# Mutating a minibinder against a Bacteroidota carbohydrate-binding protein

The starting design is a 67-residue minibinder that lays two β-strands against a carbohydrate-binding protein from Bacteroidota.

Target sequence: MSGVQTENCSEGGLNVGWIDAGDWMAYNSINFPASGTYRIEYRVASISGATLSSDLNSGSIQLGQVTIPATGGWQNWTTVSQTVTINAGTYNFGIYAVTGGWNINWFKIYQ

Starting binder: DLIYELVNTYIELVDDKYVYVSASVEYSDGSKYSDSGEAEIDEDGIVTFYIEVDGEVILEIEFRYKQ

Predicted structure:
């Protein structure tokens, strides 16, 4: 059994777990305080490259797909981003694995 | 301006009904919240985990646990 192993890497993908196609996470009650343009950054790693997508309210609002480049290693982190227009409000923010084979350390939302 | 950052989310299977989740969040004002613990896998395979501080829910995280 391959187990999850904690390492001393502050950006380690092992803290996020394994991402396969069809996996998703939702972060509920995320407030977007003003209507307008937002930038969403994802700190990710993928040996061969991958695609994620994001959405609001369980897919009711699609925010689009983001390409994760081949970084050559599970801990070779890079930042990918998308720019989206969102109406002010509180939403459930979702991240979805269009393809598998990537790790995520964090995401950030900027206005 | 930064609105929200998820720093880490760790998920480990405990048994058929529970996973261990560890997560943290940092807001633009520099406040940081984290929590860890067991969360139940419901009959649809969905887990709901809460970051709570002093009995107050800071953030709710929901995911489908792959089996």
């Amino acid at each position: 059994m391959s187990g999850v192993q904690t390492e001393n890497c502050s950006e380690g993908g092992l803290n996020v777990g394994w991402i396969d196609a069809g996996d998703w996470m939702a972060y509920n009650s995320i407030n977007f305080p003003a209507s307008g343009t937002y930038r969403i950054e994802y700190r990710v790693a993928s040996i061969s490259g991958a695609t994620l997508s994001s959405d609001l309210n369980s897919g009711s609002i699609q925010l689009g797909q983001v390409t994760i480049p081949a970084t050559g290693g599970w801990q070779n982190w890079t930042t990918v981003s998308q720019t989206v227009t969102i109406n002010a409000g509180t939403y459930n923010f979702g991240i979805y694995a269009v393809t598998g084979g990537w790790n995520i350390n964090w995401f950030k939302i900027y206005q | 301006d930064l609105i929200y950052e998820l720093v880490n989310t760790y998920i480990e299977l405990v048994d058929d009904k529970y996973v261990y989740v560890s997560a943290s969040v940092e807001y633009s004002d520099g406040s940081k919240y984290s929590d860890s613990g067991e969360a139940e896998i419901d009959e649809d395979g969905i887990v709901t985990f809460y970051i709570e501080v002093d009995g107050e829910v800071i953030l709710e995280i929901e995911f489908r646990y792959k089996q």

The binder's first strand pairs with the target backbone at Phe107, Ile109 and Gln111, while its fifth pairs at Ala26 and Asn28. Its side chains cover a largely nonpolar surface that includes target Trp24, Met25, Tyr27 and Ile30.

All structures and effects on binding described here come from computation rather than experiment. Each trial mutates the best design so far, the incumbent, and is compared with it. Mutated residues always belong to the binder, and their contact partners to the target.

## Y4W/I61K

Tyr4 lies against target Ile30 and Ile109, and Ile61 against Tyr27. Following Y4W/I61K, the binder is predicted to bind much less tightly. No reliable complex emerges, so the cause is uncertain, although extra bulk or a charge on this nonpolar surface could be responsible.

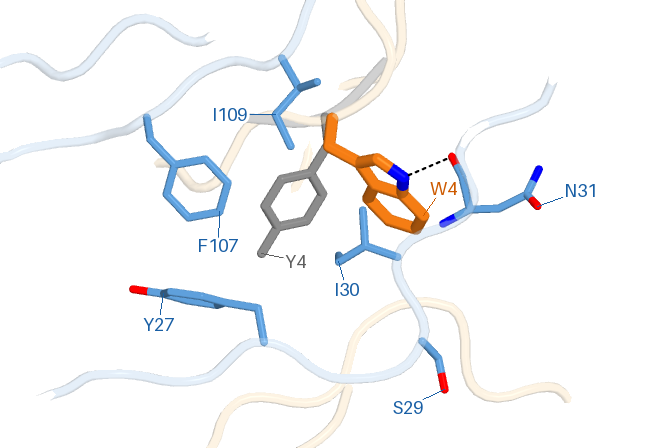
Y4W near target Tyr27, Ile30, Asn31 and Ile109, with the old side chain gray, the new one orange and target residues blue. The close-ups each come from a single predicted structure, whose polar contacts are dashed; the description keeps to bonds found in a majority of the models.

## T9P/F63L

Thr9 and Phe63 both touch target Met25. Where T9P/F63L is made, predicted affinity slips. The binder again cannot be placed with confidence. Proline lacks a backbone NH and may disrupt the first strand, while leucine offers less surface than phenylalanine.

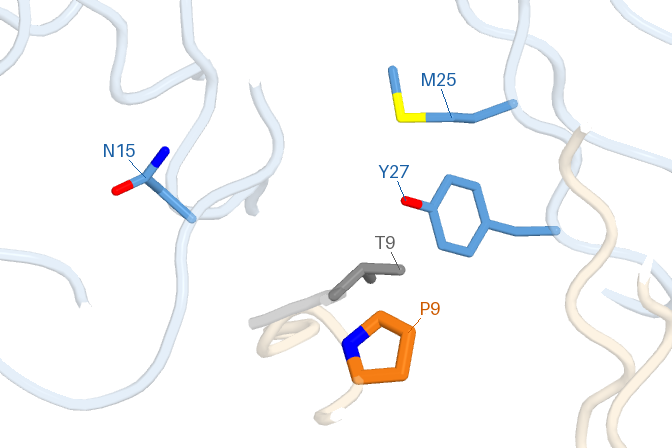
T9P near target Asn15, Met25 and Tyr27.

## I3V/V7I/I46W/F63L

Ile3 contacts target Pro33 and Tyr38, Val7 grazes Asn105 and Trp106, Ile46 meets Trp24, and Phe63 meets Met25. In this variant, modelled recognition of the target is poorer. Val3, Trp46 and Leu63 keep those partners, but the binder shifts, and Ile7 replaces Leu6 in pairing with target Phe107. The loss cannot be assigned to one mutation.

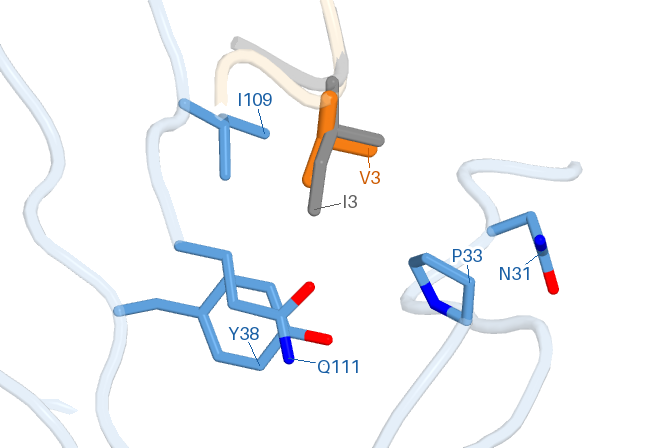
I3V near target Pro33, Tyr38 and Ile109.

## L6F/R64A

Leu6 contacts target Tyr27 and Phe107, pairing with the latter's backbone, and Arg64 lies on Trp24. Swapping in L6F/R64A is expected to give a stronger binder, which becomes the incumbent. Phe6 now touches target Trp106, Ala64 forms a backbone hydrogen bond with Trp24, and binder Thr9 bonds to Tyr27. Aromatic packing and more extensive strand pairing may both contribute.

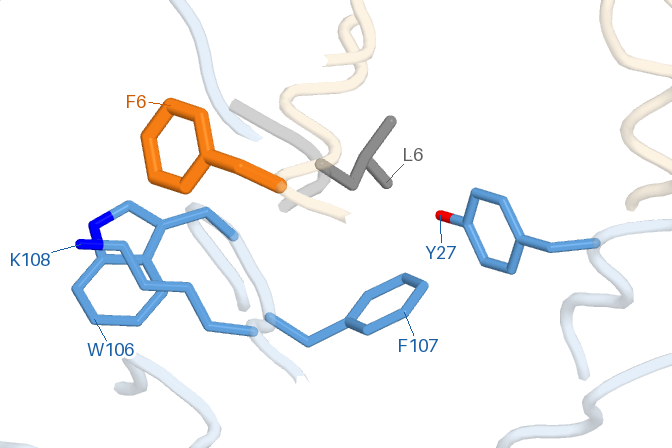
L6F near target Tyr27, Trp106, Phe107 and Lys108.

## I3E/V7S/V14A/A64R

Ile3 sits among target Pro33, Tyr38, Ile109 and Gln111. In this incumbent Val7 contacts Tyr27 and Phe107, Ala64 pairs with Trp24, and Val14 has no steady partner. The combined change is computed to reduce affinity. Glu3 moves to target Tyr110 and stops pairing with Ile109, Ser7 only brushes Trp106, and Arg64 relocates to the target's N-terminus. The polar replacements probably cannot hold the nonpolar sites.

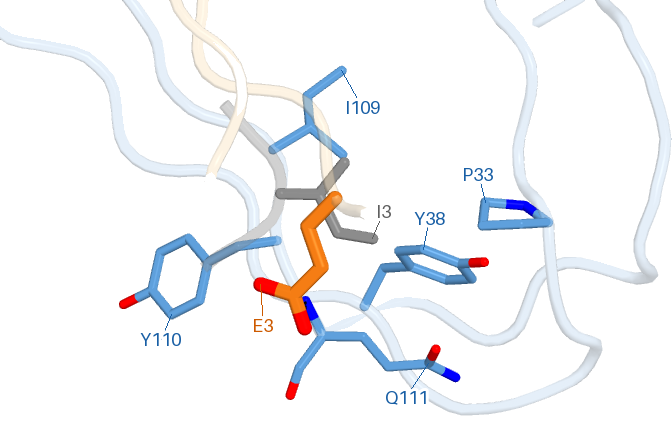
I3E near target Pro33, Tyr38, Tyr110 and Gln111.

## E62R/F63L

Glu62 rests on target Trp24 and pairs with Ala26, while Phe63 covers Met25. Following E62R/F63L, weaker binding is predicted. Both replacements keep the same partners, so the contacts do not explain the decline.

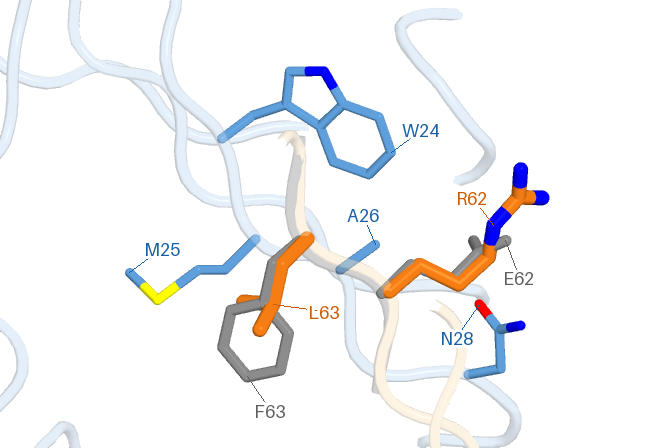
E62R/F63L near target Trp24, Met25, Ala26 and Asn28.

## E5R/V7K

Glu5 grazes target Phe107 and Lys108, and Val7 packs against Tyr27 and pairs with Phe107. Where E5R/V7K is made, computed affinity falls. Arg5 approaches the like-charged Lys108, while Lys7 turns to Trp106 and the Gly12 backbone. Giving up valine's packing and pairing, apparently with little compensation, may be the cost.

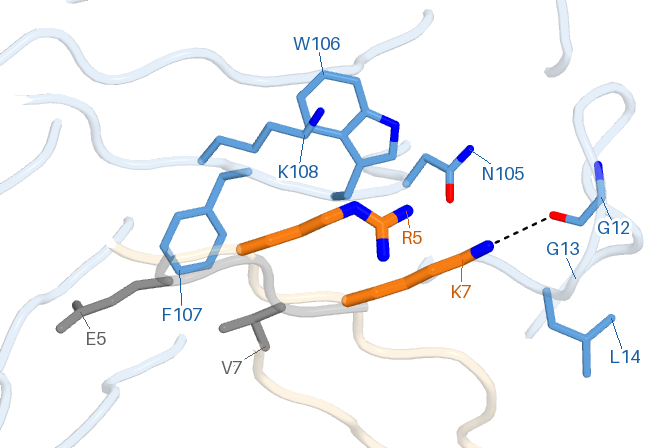
E5R/V7K near target Gly12, Trp106, Phe107 and Lys108.

## I3L/V7K/N8L/Y10I

Ile3 occupies the target's Pro33/Tyr38 patch, and Val7 the Tyr27/Phe107 site. Asn8 only skims Leu14, Asn105 and Trp106, while Tyr10 touches Thr6 and Leu14. In this variant, predicted recognition is better, and all four mutations carry forward.

Leu3 keeps its patch, Lys7 hydrogen-bonds to target Asn105 and the Gly12 backbone, and Ile10 makes little contact. Leu8 gains packing against Val16 and Met25, plausibly supplying nonpolar contact that the previous V7K variant lacked.

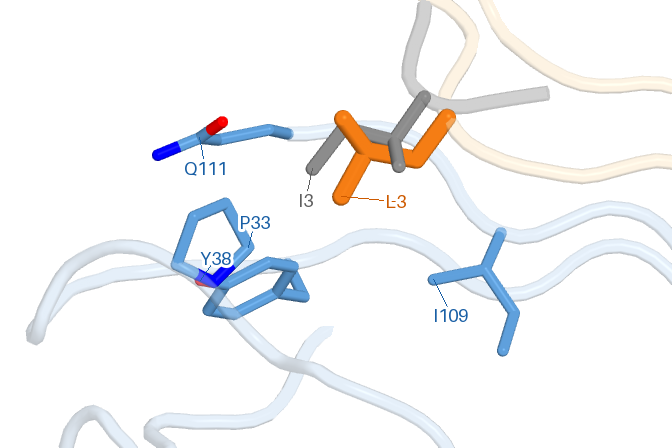
I3L near target Pro33, Tyr38, Ile109 and Gln111.

## E5R/T9E/E62Q/A64L

Glu5 contacts target Lys108, and Thr9 bonds to the Leu14 backbone. Glu62 and Ala64 both lie on Trp24, with Glu62 also bonding to Ala26 and Asn28. Swapping in these mutations yields a stronger predicted binder and a new incumbent.

The old contacts persist, Arg5 adds packing against target Trp106, and binder Lys7 gains a bond to the Asn105 backbone. Leu64 may also cover Trp24 more fully. Evidently the like charges of Arg5 and target Lys108 can be tolerated.

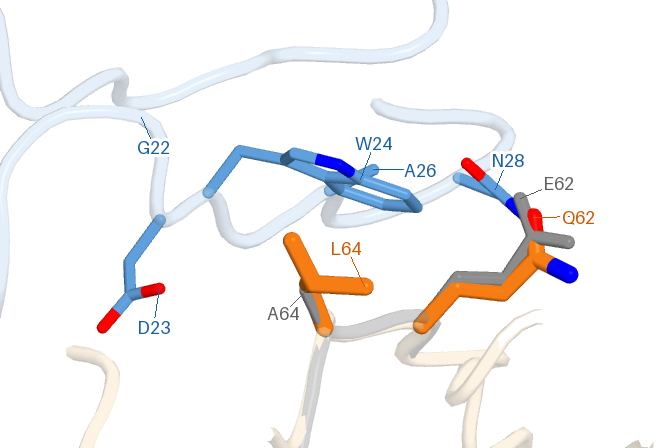
E62Q/A64L near target Trp24, Ala26 and Asn28.

## S31K/L59Q

Ser31 has no steady partner, and Leu59 grazes target Tyr27, Asn28 and Ile30. In the modelled complex, S31K/L59Q is roughly affinity-neutral, so the incumbent stays. Gln59 touches Tyr27 and bonds to the Asn28 backbone, and binder Lys66 gains a salt bridge with target Asp23. However, binder Gln62 loses its bond to Asn28, and these exchanges may cancel.

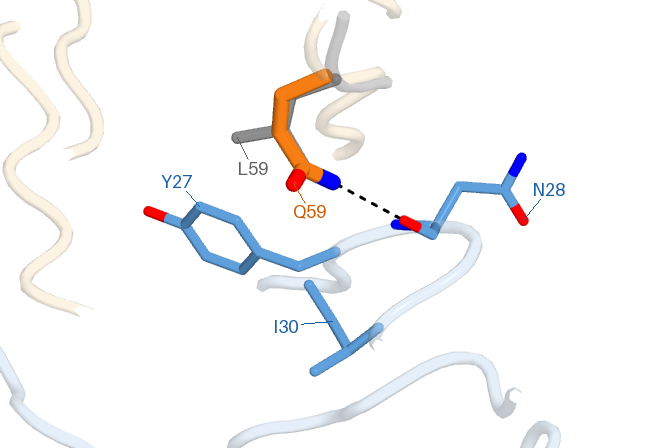
L59Q near target Tyr27, Asn28 and Ile30.

## L2I/K7R/I11M/F63L

Leu2 spans target Lys108 and Tyr110, Lys7 bonds to Leu14 and Asn105, Ile11 contacts Thr6 and Leu14, and Phe63 covers Met25. Following these mutations, the binder is expected to bind far less tightly. Ile2 loses Lys108, Arg7 loses the bonds to the target backbone, and Met11 hardly reaches Leu14, though Leu63 still meets Met25. Losses along the first strand probably accumulate.

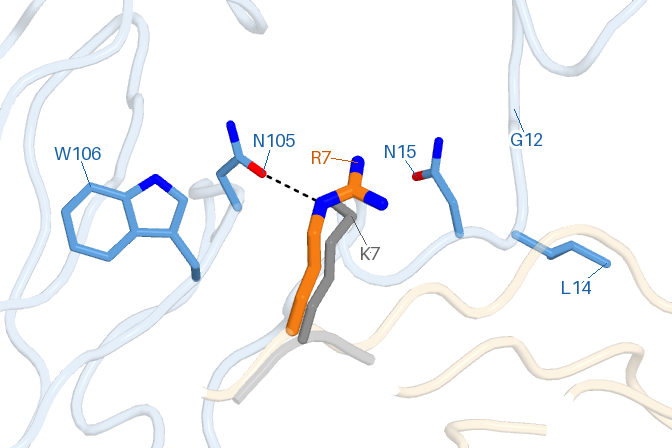
K7R near target Gly12, Leu14, Asn105 and Trp106.

## F6L/I11V/L59H/Q62E

Phe6 now sits among target Tyr27, Ile30, Phe107 and Ile109. Ile11 contacts Thr6 and Leu14, Leu59 skims the Asn28 region, and Gln62 bonds to Asn28. Where these mutations are made, predicted affinity drops sharply.

Leu6 no longer reaches target Ile30 or Ile109, suggesting that it underfills the site. Val11 and Glu62 lose their bonds to Thr6 and Asn28, respectively, although His59 gains one to the Asn28 backbone.

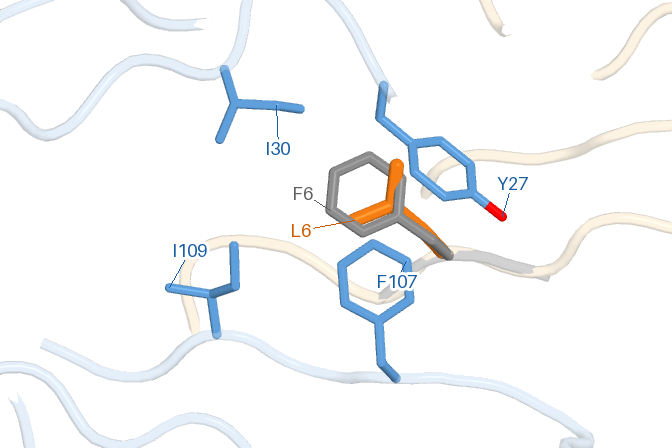
F6L near target Tyr27, Ile30, Phe107 and Ile109.

## Y4W/E9A/I10D/Y65H

Tyr4 contacts target Ile30, Asn31 and Ile109, and Glu9 bonds to the Leu14 backbone. Ile10 and Tyr65 make little or no contact. In this variant, computed recognition is much poorer. Trp4 loses Ile30 and Ala9 loses Leu14, which Asp10 touches instead, while His65 remains marginal. Binder Leu3 also leaves target Ile109, hinting that the first strand sits less well.

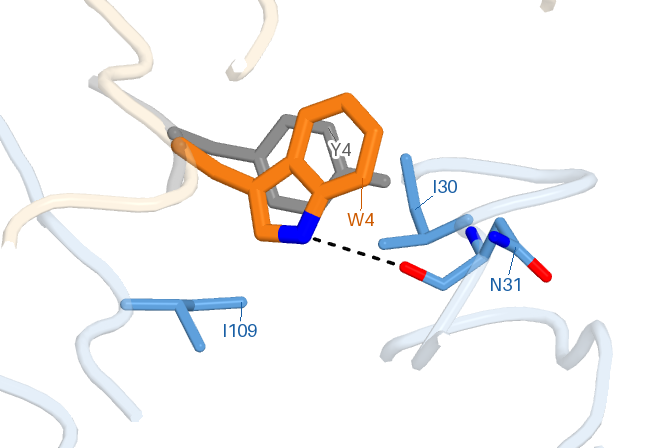
Y4W near target Ile30, Asn31 and Ile109.

## L2V/F63V

Leu2 lies across target Lys108 and Tyr110, and Phe63 on Met25. Swapping in L2V/F63V leaves a weaker predicted binder. Val2 retains only Tyr110, while Val63 still touches Met25. Shorter, β-branched side chains probably cover these sites less well.

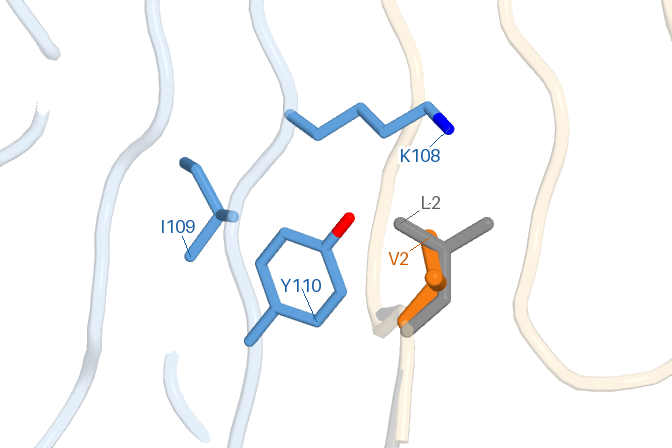
L2V near target Lys108, Ile109 and Tyr110.

## Y4W/R5Y/K7Y/F63M

Tyr4 meets target Ile30, Asn31 and Ile109, Arg5 lies on Trp106 and Lys108, Lys7 bonds to Leu14 and Asn105, and Phe63 covers Met25. This combination is predicted to reduce affinity greatly. Most partners remain, but Tyr7 forms no bonds to Asn105, and binder Leu3 again loses target Ile109. Tryptophan may crowd the site at position 4, though no trial tests it alone.

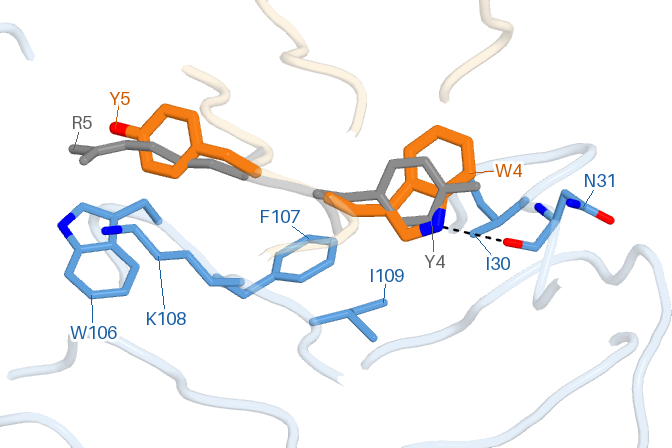
Y4W/R5Y near target Ile30, Asn31, Trp106, Lys108 and Ile109.

## L3E/K7S/L8H/E38A

Leu3 contacts target Pro33, Tyr38 and Ile109, Lys7 bonds to Leu14 and Asn105, and Leu8 covers Val16 and Met25. Glu38 has no steady partner. Following these mutations, much weaker binding is predicted.

Glu3 again abandons the nonpolar patch for target Tyr110, and the binder's N-terminal backbone pairing breaks. Ser7 appears too short to maintain lysine's bonds, and His8 trades Met25 for Tyr27.

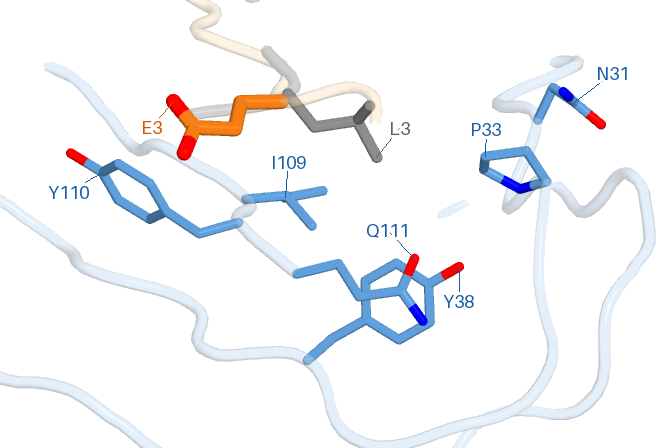
L3E near target Pro33, Tyr38, Ile109 and Tyr110.

## L8V/E12P/L59D/E60D

Leu8 bridges target Val16 and Met25, Glu12 grazes Thr6, Leu59 skims the Asn28 region, and Glu60 bonds to Asn28. Where these mutations are made, modelled affinity declines. Asp60 keeps its bonds, Asp59 stays marginal, and Pro12 has no steady partner. Val8 loses target Val16 and binder Lys7 loses its bond to the Asn105 backbone, either of which could contribute.

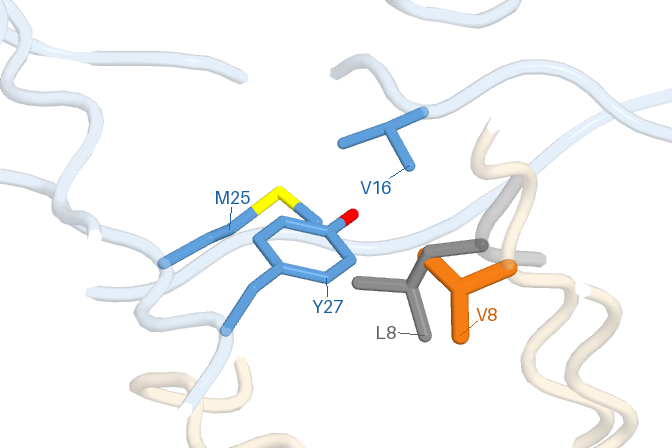
L8V near target Val16, Met25 and Tyr27.

## The final design and what the target favors

The best design accumulates L6F/R64A, I3L/V7K/N8L/Y10I and E5R/T9E/E62Q/A64L. Its interface is modelled with confidence, and it is predicted to bind far better than the starting design.

Final binder: DLLYRFKLEIIELVDDKYVYVSASVEYSDGSKYSDSGEAEIDEDGIVTFYIEVDGEVILEIQFLYKQ

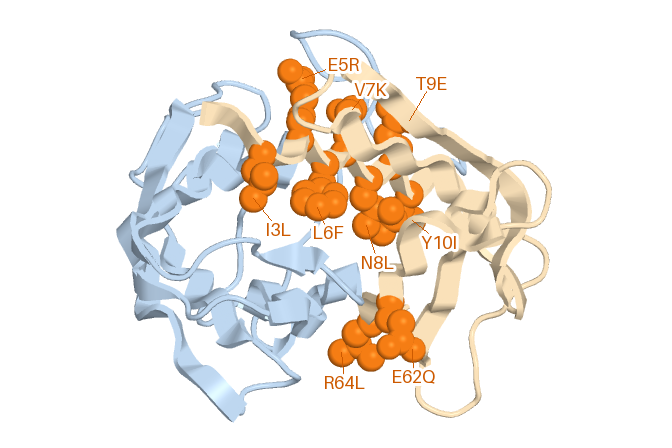
The final complex, with the target pale blue, the binder pale orange and side chains that differ from the start shown as orange spheres.

Because mutations always came in groups, individual preferences are inferences. The predictions favor two paired strands, one running along target Phe107 to Gln111 and the other along Trp24 to Asn28.

On the binder's first strand, they favor Leu2 across target Lys108 and Tyr110, an aliphatic residue at position 3 against Pro33 and Tyr38, and Tyr4 beside Ile30. Phe6 fills the site formed by target Tyr27, Ile30, Phe107 and Ile109. Lys7 supplies hydrogen bonds to Asn105 and appears to work when accompanied by Leu8, which covers Val16 and Met25.

On the fifth strand, the favored arrangement places binder Ile61 on target Tyr27, Phe63 on Met25 and Leu64 on Trp24, with polar residues at 60 and 62 bonding to Asn28.

The predictions argue against glutamate at binder position 3, tryptophan at 4, proline in the first strand, and smaller or β-branched replacements for Leu2, Phe6 or Leu8. Every variant that replaces Phe63 also fares worse, even when contact with target Met25 survives.